Side-chain replacements in a minibinder against a clostridial MarR regulator

The starting design is a 74-residue minibinder with three helices, set against a largely helical surface of a MarR family winged helix-turn-helix transcriptional regulator from Clostridia. All structures and changes in binding described here are computed, not measured.

Target sequence: MWEPDEQLLWVLKKLNMDAELLMNRVYEDMGLTAAQGAVLLFILEYPDGTLCSTNIHRILGVARPTVSGLLKRLREKGYIEFRPGPKDDRQKIILVTPRARLLKEALDLRMLEMEHRVLNGITPRDEQTLRSCFRQMDRNLRACRNIYG

Starting binder: MSEIEEAREVFEELRAEYLEVYRRRAREVGEDEEAIARQTRQVGESLDILFRMLEEGRISLERFYRQFDRFLSR

Co-folded model of the target and the binder:
């Protein structure tokens, strides 16, 4: 239990950690490890044909061997396919399958359900205020990154 | 009749159609029948929560109908 005056950035960090554990439970219910689910969802945010096996690690910020193993597992489970690149057939273009798209549909609904549970005891008016505050914090954090980054 | 009362009247039909399409697509991608039954039950429960969120004012009517339109139009 946090103290009432605990710094908000520490509270946000703790909440994020707990939310990630909840999301991992959803991934496990769908037969994915947390890492597999995260990579698959990331791939699903891109149009087919825009990601490839040789440079996805830079976009993700993850080591090449780790990403290669995750992609292999996703292909084995039928969520992605590889196609030879137009300029170099050793470069594997990543394509998502209908099975991945159906999984995404179910996952999005499960995330809505989990959000509803997390918001239990919070009124719609307070939720609206919370969202407004988060939008302002997002703007402020981006400004801070420009100063420090 | 309010727009939410209209949504209530059609929700069970939209829900049933959504689950039927979901079952069909799950079979098309090779899910076994046990997995299809489990997934369909979970999706149905999540759709029930989606409708409750509409009743509570947490999502808009547009957001509610978009869930069905996007999926059923594919």
């Amino acid at each position: 239990m946090w103290e009432p005056d605990e710094q908000l950035l520490w509270v946000l960090k703790k909440l994020n950690m707990d939310a990630e554990l909840l999301m991992n439970r959803v991934y496990e219910d769908m037969g994915l490890t947390a890492a597999q689910g995260a990579v698959l969802l990331f791939i699903l945010e891109y149009p087919d044909g825009t990601l490839c096996s040789t440079n996805i690690h830079r976009i993700l910020g993850v080591a090449r061997p780790t990403v290669s193993g995750l992609l292999k597992r996703l292909r084995e489970k039928g969520y992605i396919e590889f196609r030879p690149g137009p300029k170099d057939d050793r470069q594997k273009i990543i394509l998502v399958t209908p099975r991945a798209r159906l999984l995404k549909e179910a996952l999005d609904l499960r995330m809505l359900e989990m959000e509803h549970r997390v918001l239990n005891g919070i009124t719609p008016r307070d939720e609206q205020t919370l969202r407004s505050c988060f939008r302002q914090m997002d703007r402020n954090l981006r400004a801070c990154r420009n100063i420090y980054g | 009749m309010s727009e939410i009362e209209e949504a209530r009247e059609v929700f069970e039909e939209l829900r049933a159609e959504y689950l039927e399409v979901y079952r069909r697509r799950a079979r098309e991608v090779g899910e076994d029948e046990e997995a299809i039954a489990r997934q369909t039950r979970q999706v149905g429960e999540s759709l029930d929560i989606l409708f409750r969120m509409l009743e509570e004012g947490r999502i808009s009517l547009e957001r509610f109908y978009r869930q069905f339109d996007r999926f059923l139009s594919r």

The binder's first helix lays Tyr18, Tyr22, Arg25 and Val29 along the target from Pro98 to Leu109, and Glu31 in the following loop forms a salt bridge with target Arg99. The second helix runs past target Leu109, Glu113 and His116, and Arg58 in the next loop reaches target Ile122, Pro124 and Glu127. From the third helix, Gln67 and Phe71 meet target Leu102, Glu105 and Leu109.

Each candidate carries one replacement in the binder and is compared with the reference, the best design so far, which begins as the starting design.

The Ser46Ala substitution, in the second helix, is predicted to be neutral for affinity. Serine rests against target Leu109 and hydrogen bonds to target Glu113. Alanine keeps the leucine contact but has no hydroxyl, and binder Glu45 now sits near the like-charged Glu113. The hydrogen bond appears dispensable, though dropping it gains nothing, so the reference stays.

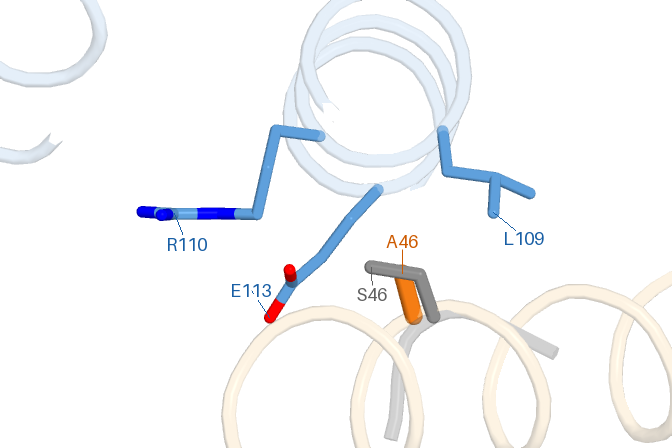
Ser46Ala beside target Leu109, Arg110 and Glu113, with the old side chain in gray, the new one in orange and target residues in blue. In every panel, a dashed line is a polar contact in that particular model; the text follows the consensus of the predictions, so the two can differ.

After Ala37Val, the modelled interface is about as stable as before. This position is early in the second helix, and neither residue makes steady contact with the target. The added carbon seems to have nothing to bind against, and alanine remains.

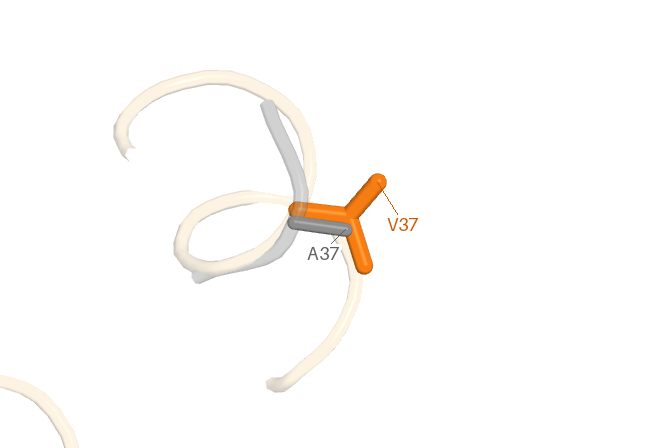
Ala37Val, with no target residue near enough to be drawn.

With Met53Gln, predicted binding falls sharply. Methionine, late in the second helix, lies against the ring of target His116, whereas the glutamine variant cannot be placed on the target with confidence. Its contacts are therefore unknown, but a polar amide may be a poor substitute for a flexible, nonpolar chain here. The reference keeps methionine.

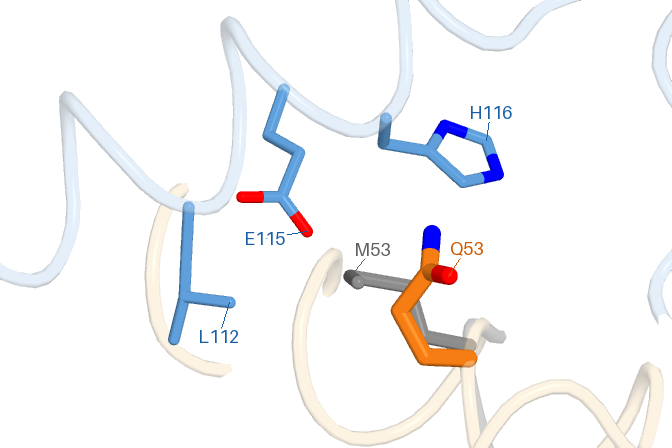
Met53Gln laid onto the earlier design's pose, near target Leu112, Glu115 and His116.

Leu47Tyr is expected to reduce affinity greatly. Both side chains touch target Leu109 from the second helix, and binder Val43 even joins them in the variant, so the contacts do not explain the loss. One possibility is that a rigid ring crowds a space suited to leucine. The replacement is dropped.

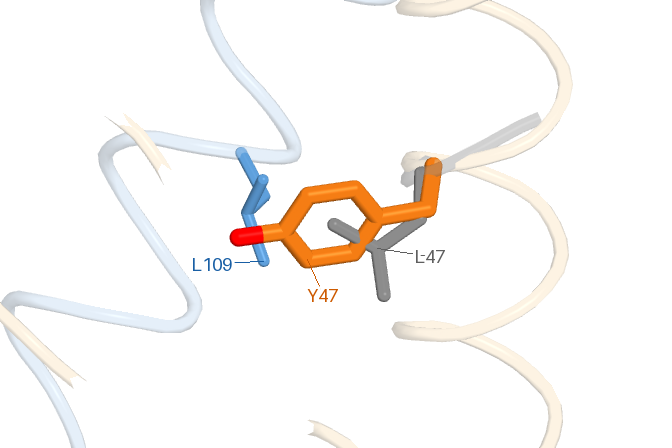
Leu47Tyr next to target Leu109.

The computed interface after Tyr18Ile is much less stable. From the first helix, tyrosine covers target Leu109 and hydrogen bonds to target Glu105, while the shorter isoleucine holds neither. The surroundings rearrange: binder Gln67 moves from target Leu109 to Leu112, and binder Phe71 leaves target Leu102. New salt bridges, from binder Arg25 and Arg70 to target Glu105 and Asp108 respectively, apparently cannot compensate. Tyrosine stays.

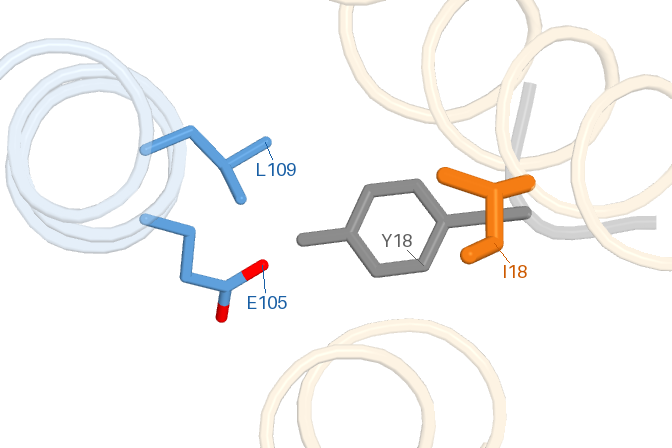
Tyr18Ile with target Glu105 and Leu109.

For Leu50Ala, the prediction is weaker binding. Leucine, in the middle of the second helix, only grazes target Leu112, and alanine does the same. With so little change across the interface, the cost may lie in how leucine's bulk supports the binder's own helices. It is retained.

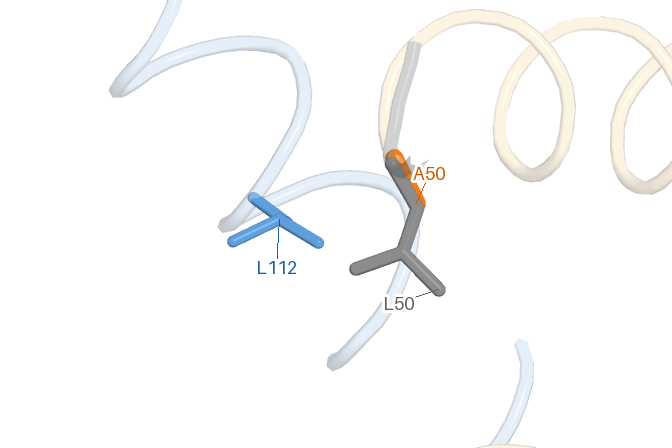
Leu50Ala near target Leu112.

The Glu56Val substitution lowers predicted affinity. Glutamate, at the end of the second helix, hydrogen bonds to target His116; valine cannot, and merely brushes target Pro124. Binder Arg58 also trades target Pro124 for Leu119, and binder Tyr18 loses its hydrogen bond to target Glu105. A polar partner for the histidine seems useful, and the reference is unchanged.

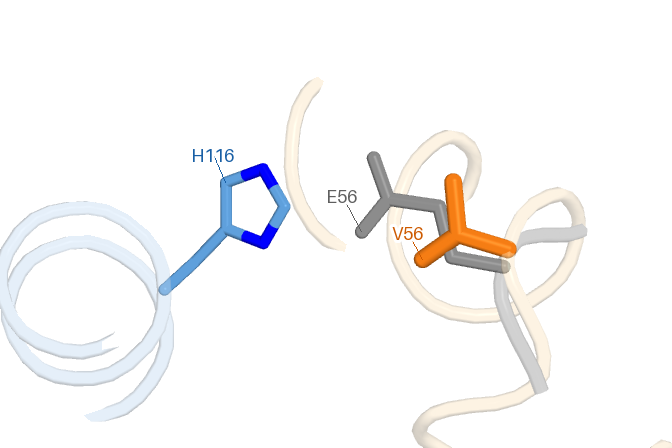
Glu56Val beside target His116.

Tyr18Asp leaves the modelled interface far less stable. Like isoleucine, aspartate gives up the contacts with target Glu105 and Leu109. Again binder Arg25 pairs with that glutamate and binder Phe71 comes away from target Leu102. Since a nonpolar and a charged replacement fare alike, the missing ring is a likelier cause than charge alone. Tyrosine is kept.

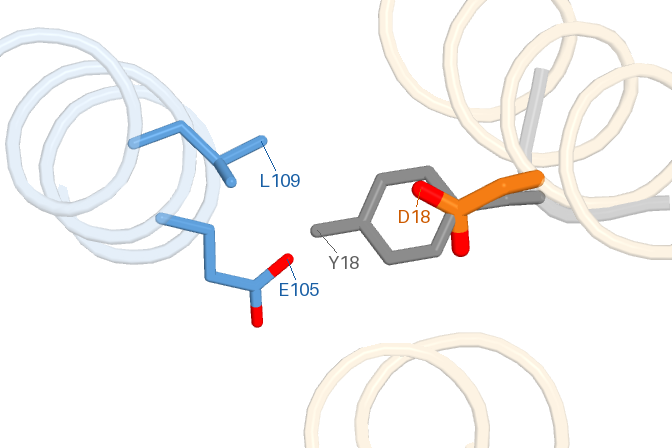
Tyr18Asp with target Glu105 and Leu109.

Binding after Tyr22Leu is predicted to be much weaker. One turn further along the first helix, this tyrosine spans target Leu102 and Ala106. Leucine reaches only Leu102, and the hydrogen bond from binder Tyr18 to target Glu105 disappears. Alanine's small side chain leaves room on the target surface that a broad ring probably fills better. The reference stands.

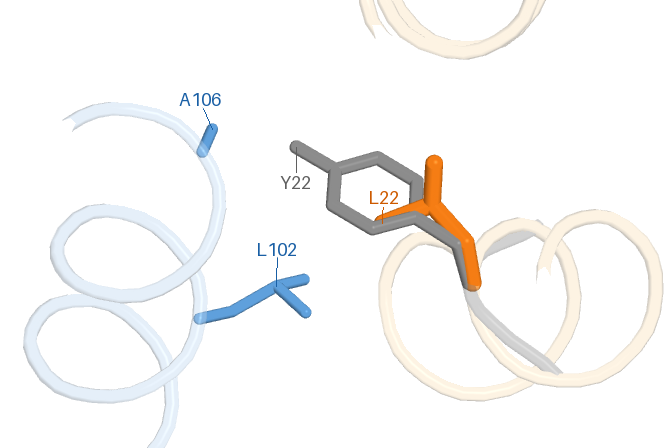
Tyr22Leu near target Leu102 and Ala106.

Tyr22Val is computed to cut affinity severely. No reliable bound arrangement emerges, so there are no new contacts to compare with tyrosine's hold on target Leu102 and Ala106. Valine is shorter still than leucine and less favorable in a helix, which fits the idea that this position needs reach. It is not adopted.

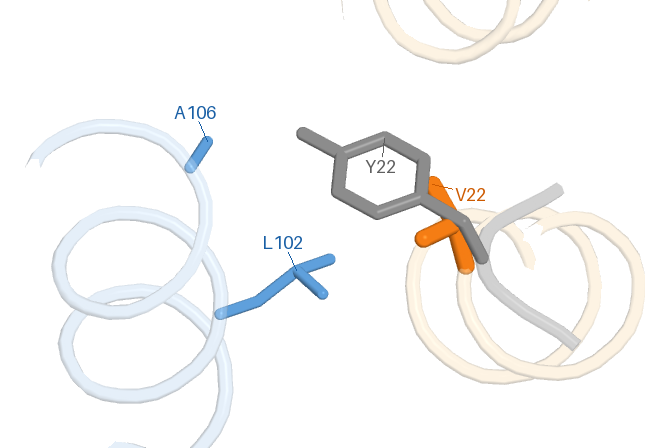
Tyr22Val near target Leu102 and Ala106.

With Gln42Ile, the interface is expected to be about as stable as the reference's. Glutamine in the second helix scarcely meets target Arg110, while isoleucine settles against it and target Asp29 and Met30. The backbone of binder Val29 and Gly30 also hydrogen bonds to target Arg99. However, binder Glu31 exchanges its salt bridge to that arginine for simple packing, and binder Tyr18 loses its hydrogen bond. Gains and losses may cancel, and glutamine stays.

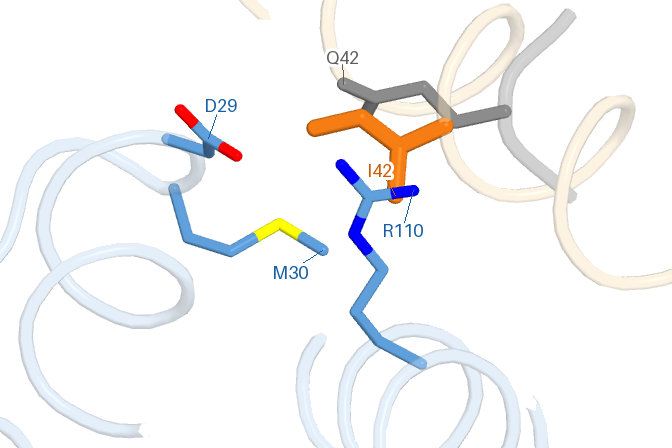
Gln42Ile among target Asp29, Met30 and Arg110.

After Tyr18Phe, predicted binding is essentially unchanged. Phenylalanine keeps the ring against target Leu109 and lacks only the hydroxyl that bonds to target Glu105. Alongside the isoleucine and aspartate candidates, this suggests that the aromatic ring does the important work. With no advantage to the change, the reference keeps tyrosine.

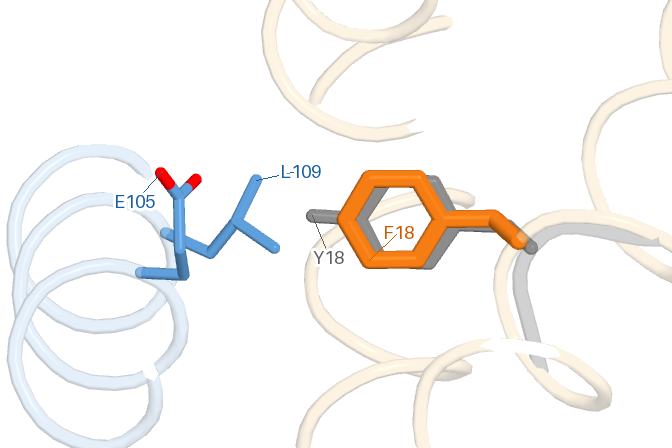
Tyr18Phe with target Glu105 and Leu109.

The Val29Arg substitution brings a large drop in predicted affinity. Valine, at the end of the first helix, nestles against target Pro98 and Arg99. The arginine variant has no trustworthy placement, so any explanation is tentative, but a long positive side chain beside the target's own arginine could suffer both crowding and repulsion. Valine remains.

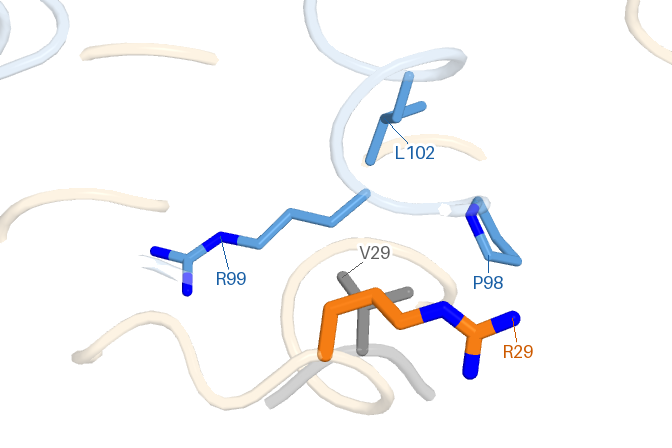
Val29Arg near target Pro98, Arg99 and Leu102.

The modelled interface after Met53Ala is less stable. Alanine still touches target His116, though with much less side chain to offer. At target Glu105, a salt bridge from binder Arg74 appears and the hydrogen bond from binder Tyr18 goes. The loss is milder than with glutamine, suggesting that shrinking this nonpolar contact costs less than making it polar. Methionine is retained.

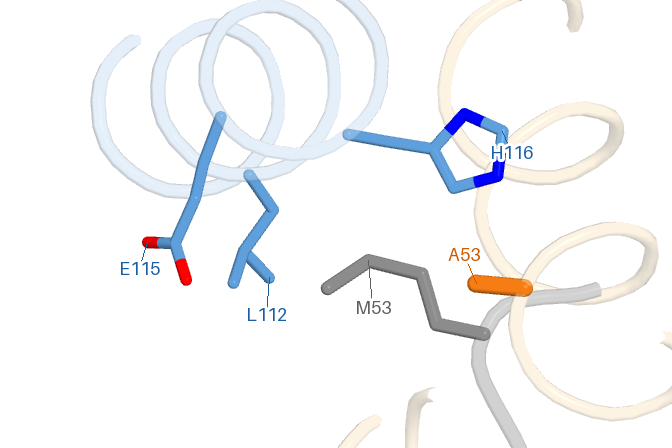
Met53Ala near target Leu112, Glu115 and His116.

With Glu31Trp, binding is predicted to weaken. This loop position gives up its salt bridge to target Arg99, and tryptophan only skims that residue and target Leu102. A backbone hydrogen bond from binder Val29 to target Arg99 and a salt bridge from binder Arg74 to target Glu105 appear, but the large ring seems to find no snug seat. The reference is unchanged.

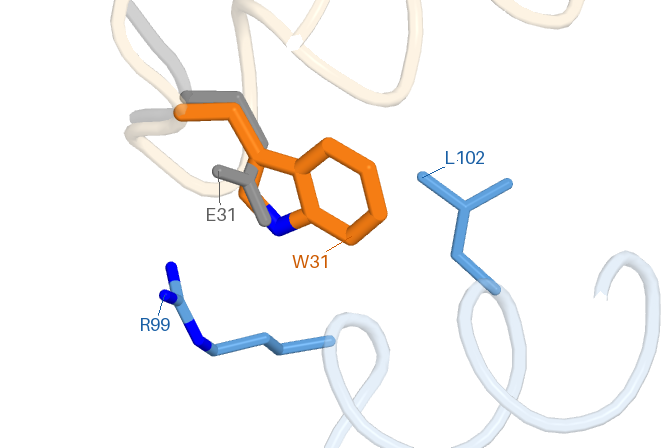
Glu31Trp beside target Arg99 and Leu102.

Glu31Phe is predicted to enhance affinity. The same salt bridge is lost, but phenylalanine fits against target Tyr79, Arg99 and Leu103. Binder Arg38 gains a hydrogen bond to the backbone of target Asp29, while binder Tyr18 loses its bond to target Glu105. The smaller ring probably enters a partly nonpolar site that tryptophan cannot, burying enough surface to outweigh an exposed charge pair. This candidate becomes the reference.

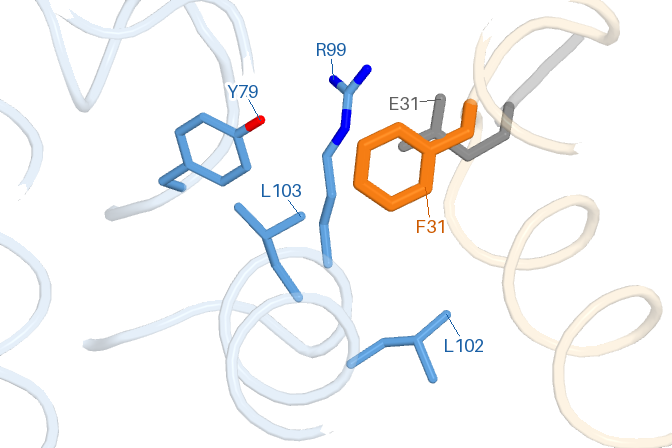
Glu31Phe among target Tyr79, Arg99, Leu102 and Leu103.

On that new background, Leu50Glu makes the computed interface less stable. Leucine's light touch on target Leu112 becomes an equally light touch on Leu109 and Leu112, which explains little. A charge is poorly suited to such leucine surroundings, and together with the alanine result this points to a need for nonpolar bulk. Leucine stays.

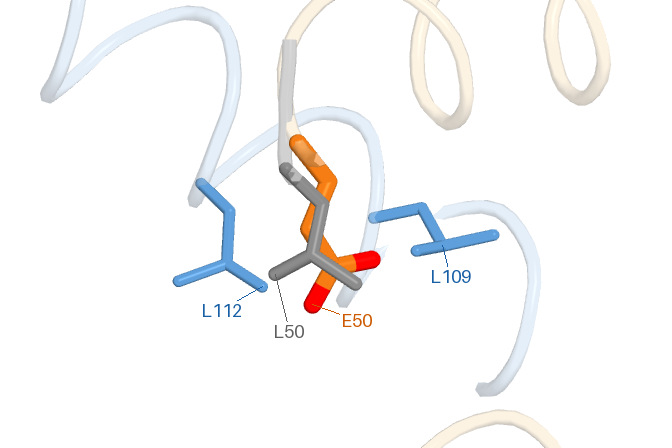
Leu50Glu near target Leu109 and Leu112.

Predicted binding improves after Gln39Leu. Glutamine, in the second helix, hardly reaches target Leu103, whereas leucine makes firm contact with it. Binder Tyr22 also gains a hydrogen bond to the backbone of target Leu102. Exchanging an amide for a hydrocarbon plausibly extends the nonpolar patch that binder Phe31 already forms at target Leu103. The reference now carries both replacements.

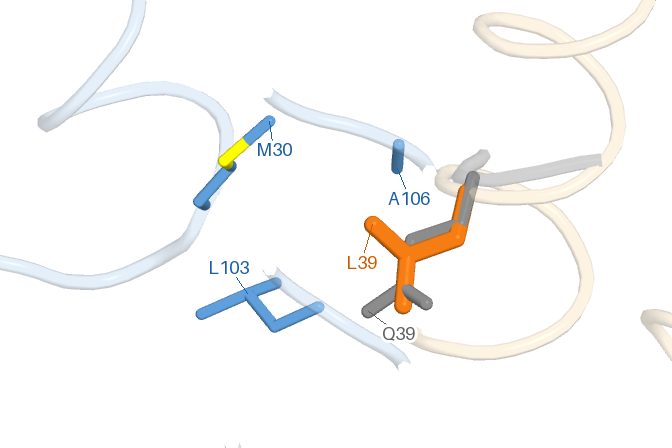
Gln39Leu with target Met30, Leu103 and Ala106.

The Tyr22Phe substitution is expected to leave affinity about the same. Phenylalanine loses the hydrogen bond to the backbone of target Leu102 and the contact with target Glu105, but still spans Leu102 and Ala106, while binder Leu39 picks up target Met30. Given the leucine and valine results, the ring again seems to matter more than its hydroxyl. The reference keeps tyrosine.

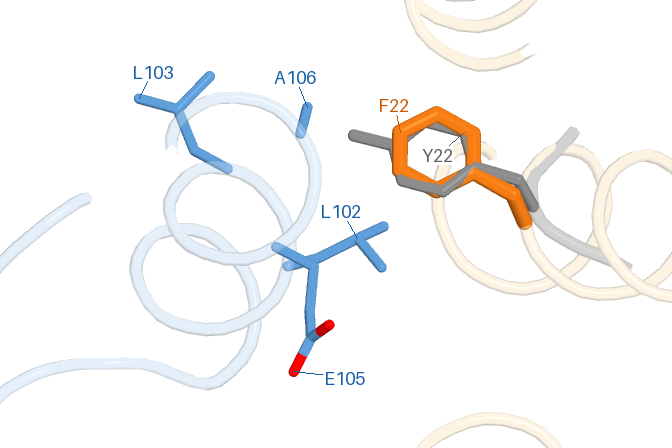
Tyr22Phe with target Leu102, Leu103, Glu105 and Ala106.

The best design overall is the starting binder with Glu31Phe and Gln39Leu. It is predicted to bind far better than the start, and its interface is modelled with confidence.

Final binder: MSEIEEAREVFEELRAEYLEVYRRRAREVGFDEEAIARLTRQVGESLDILFRMLEEGRISLERFYRQFDRFLSR

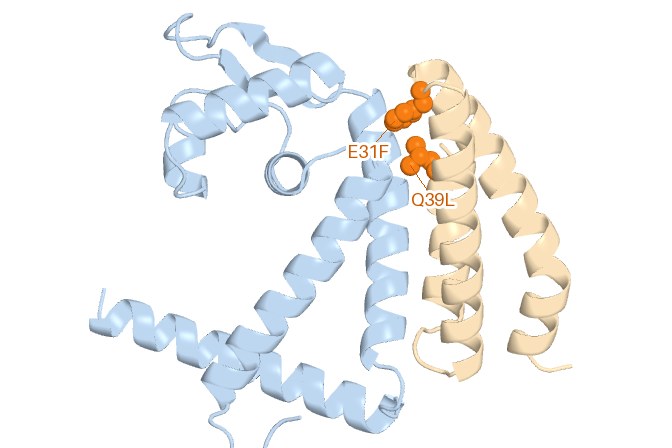
The whole final complex, with the target in pale blue, the binder in pale orange and the side chains that differ from the start as orange spheres.

For this target, the predictions favor close nonpolar coverage of the helix face bearing Leu102, Leu103, Ala106 and Leu109. Binder positions 18 and 22 appear to need aromatic rings, with tyrosine and phenylalanine doing about equally well. Phenylalanine at 31 and leucine at 39 extend that coverage around target Leu103. Valine suits position 29 beside target Pro98 and Arg99, and leucine suits 47 and 50. At target His116, the preferred pairing is methionine at 53 with a hydrogen-bonding glutamate at 56.

The predictions argue against smaller, nonaromatic residues at 18 and 22, arginine at 29, tryptophan at 31 and tyrosine at 47, as well as short or polar residues at 50 and 53 and valine at 56. Binder positions 37, 42 and 46 tolerate the replacements tried without benefiting from them. Several individual hydrogen bonds and a salt bridge look expendable, so a well-fitted nonpolar side chain is generally the first thing to preserve.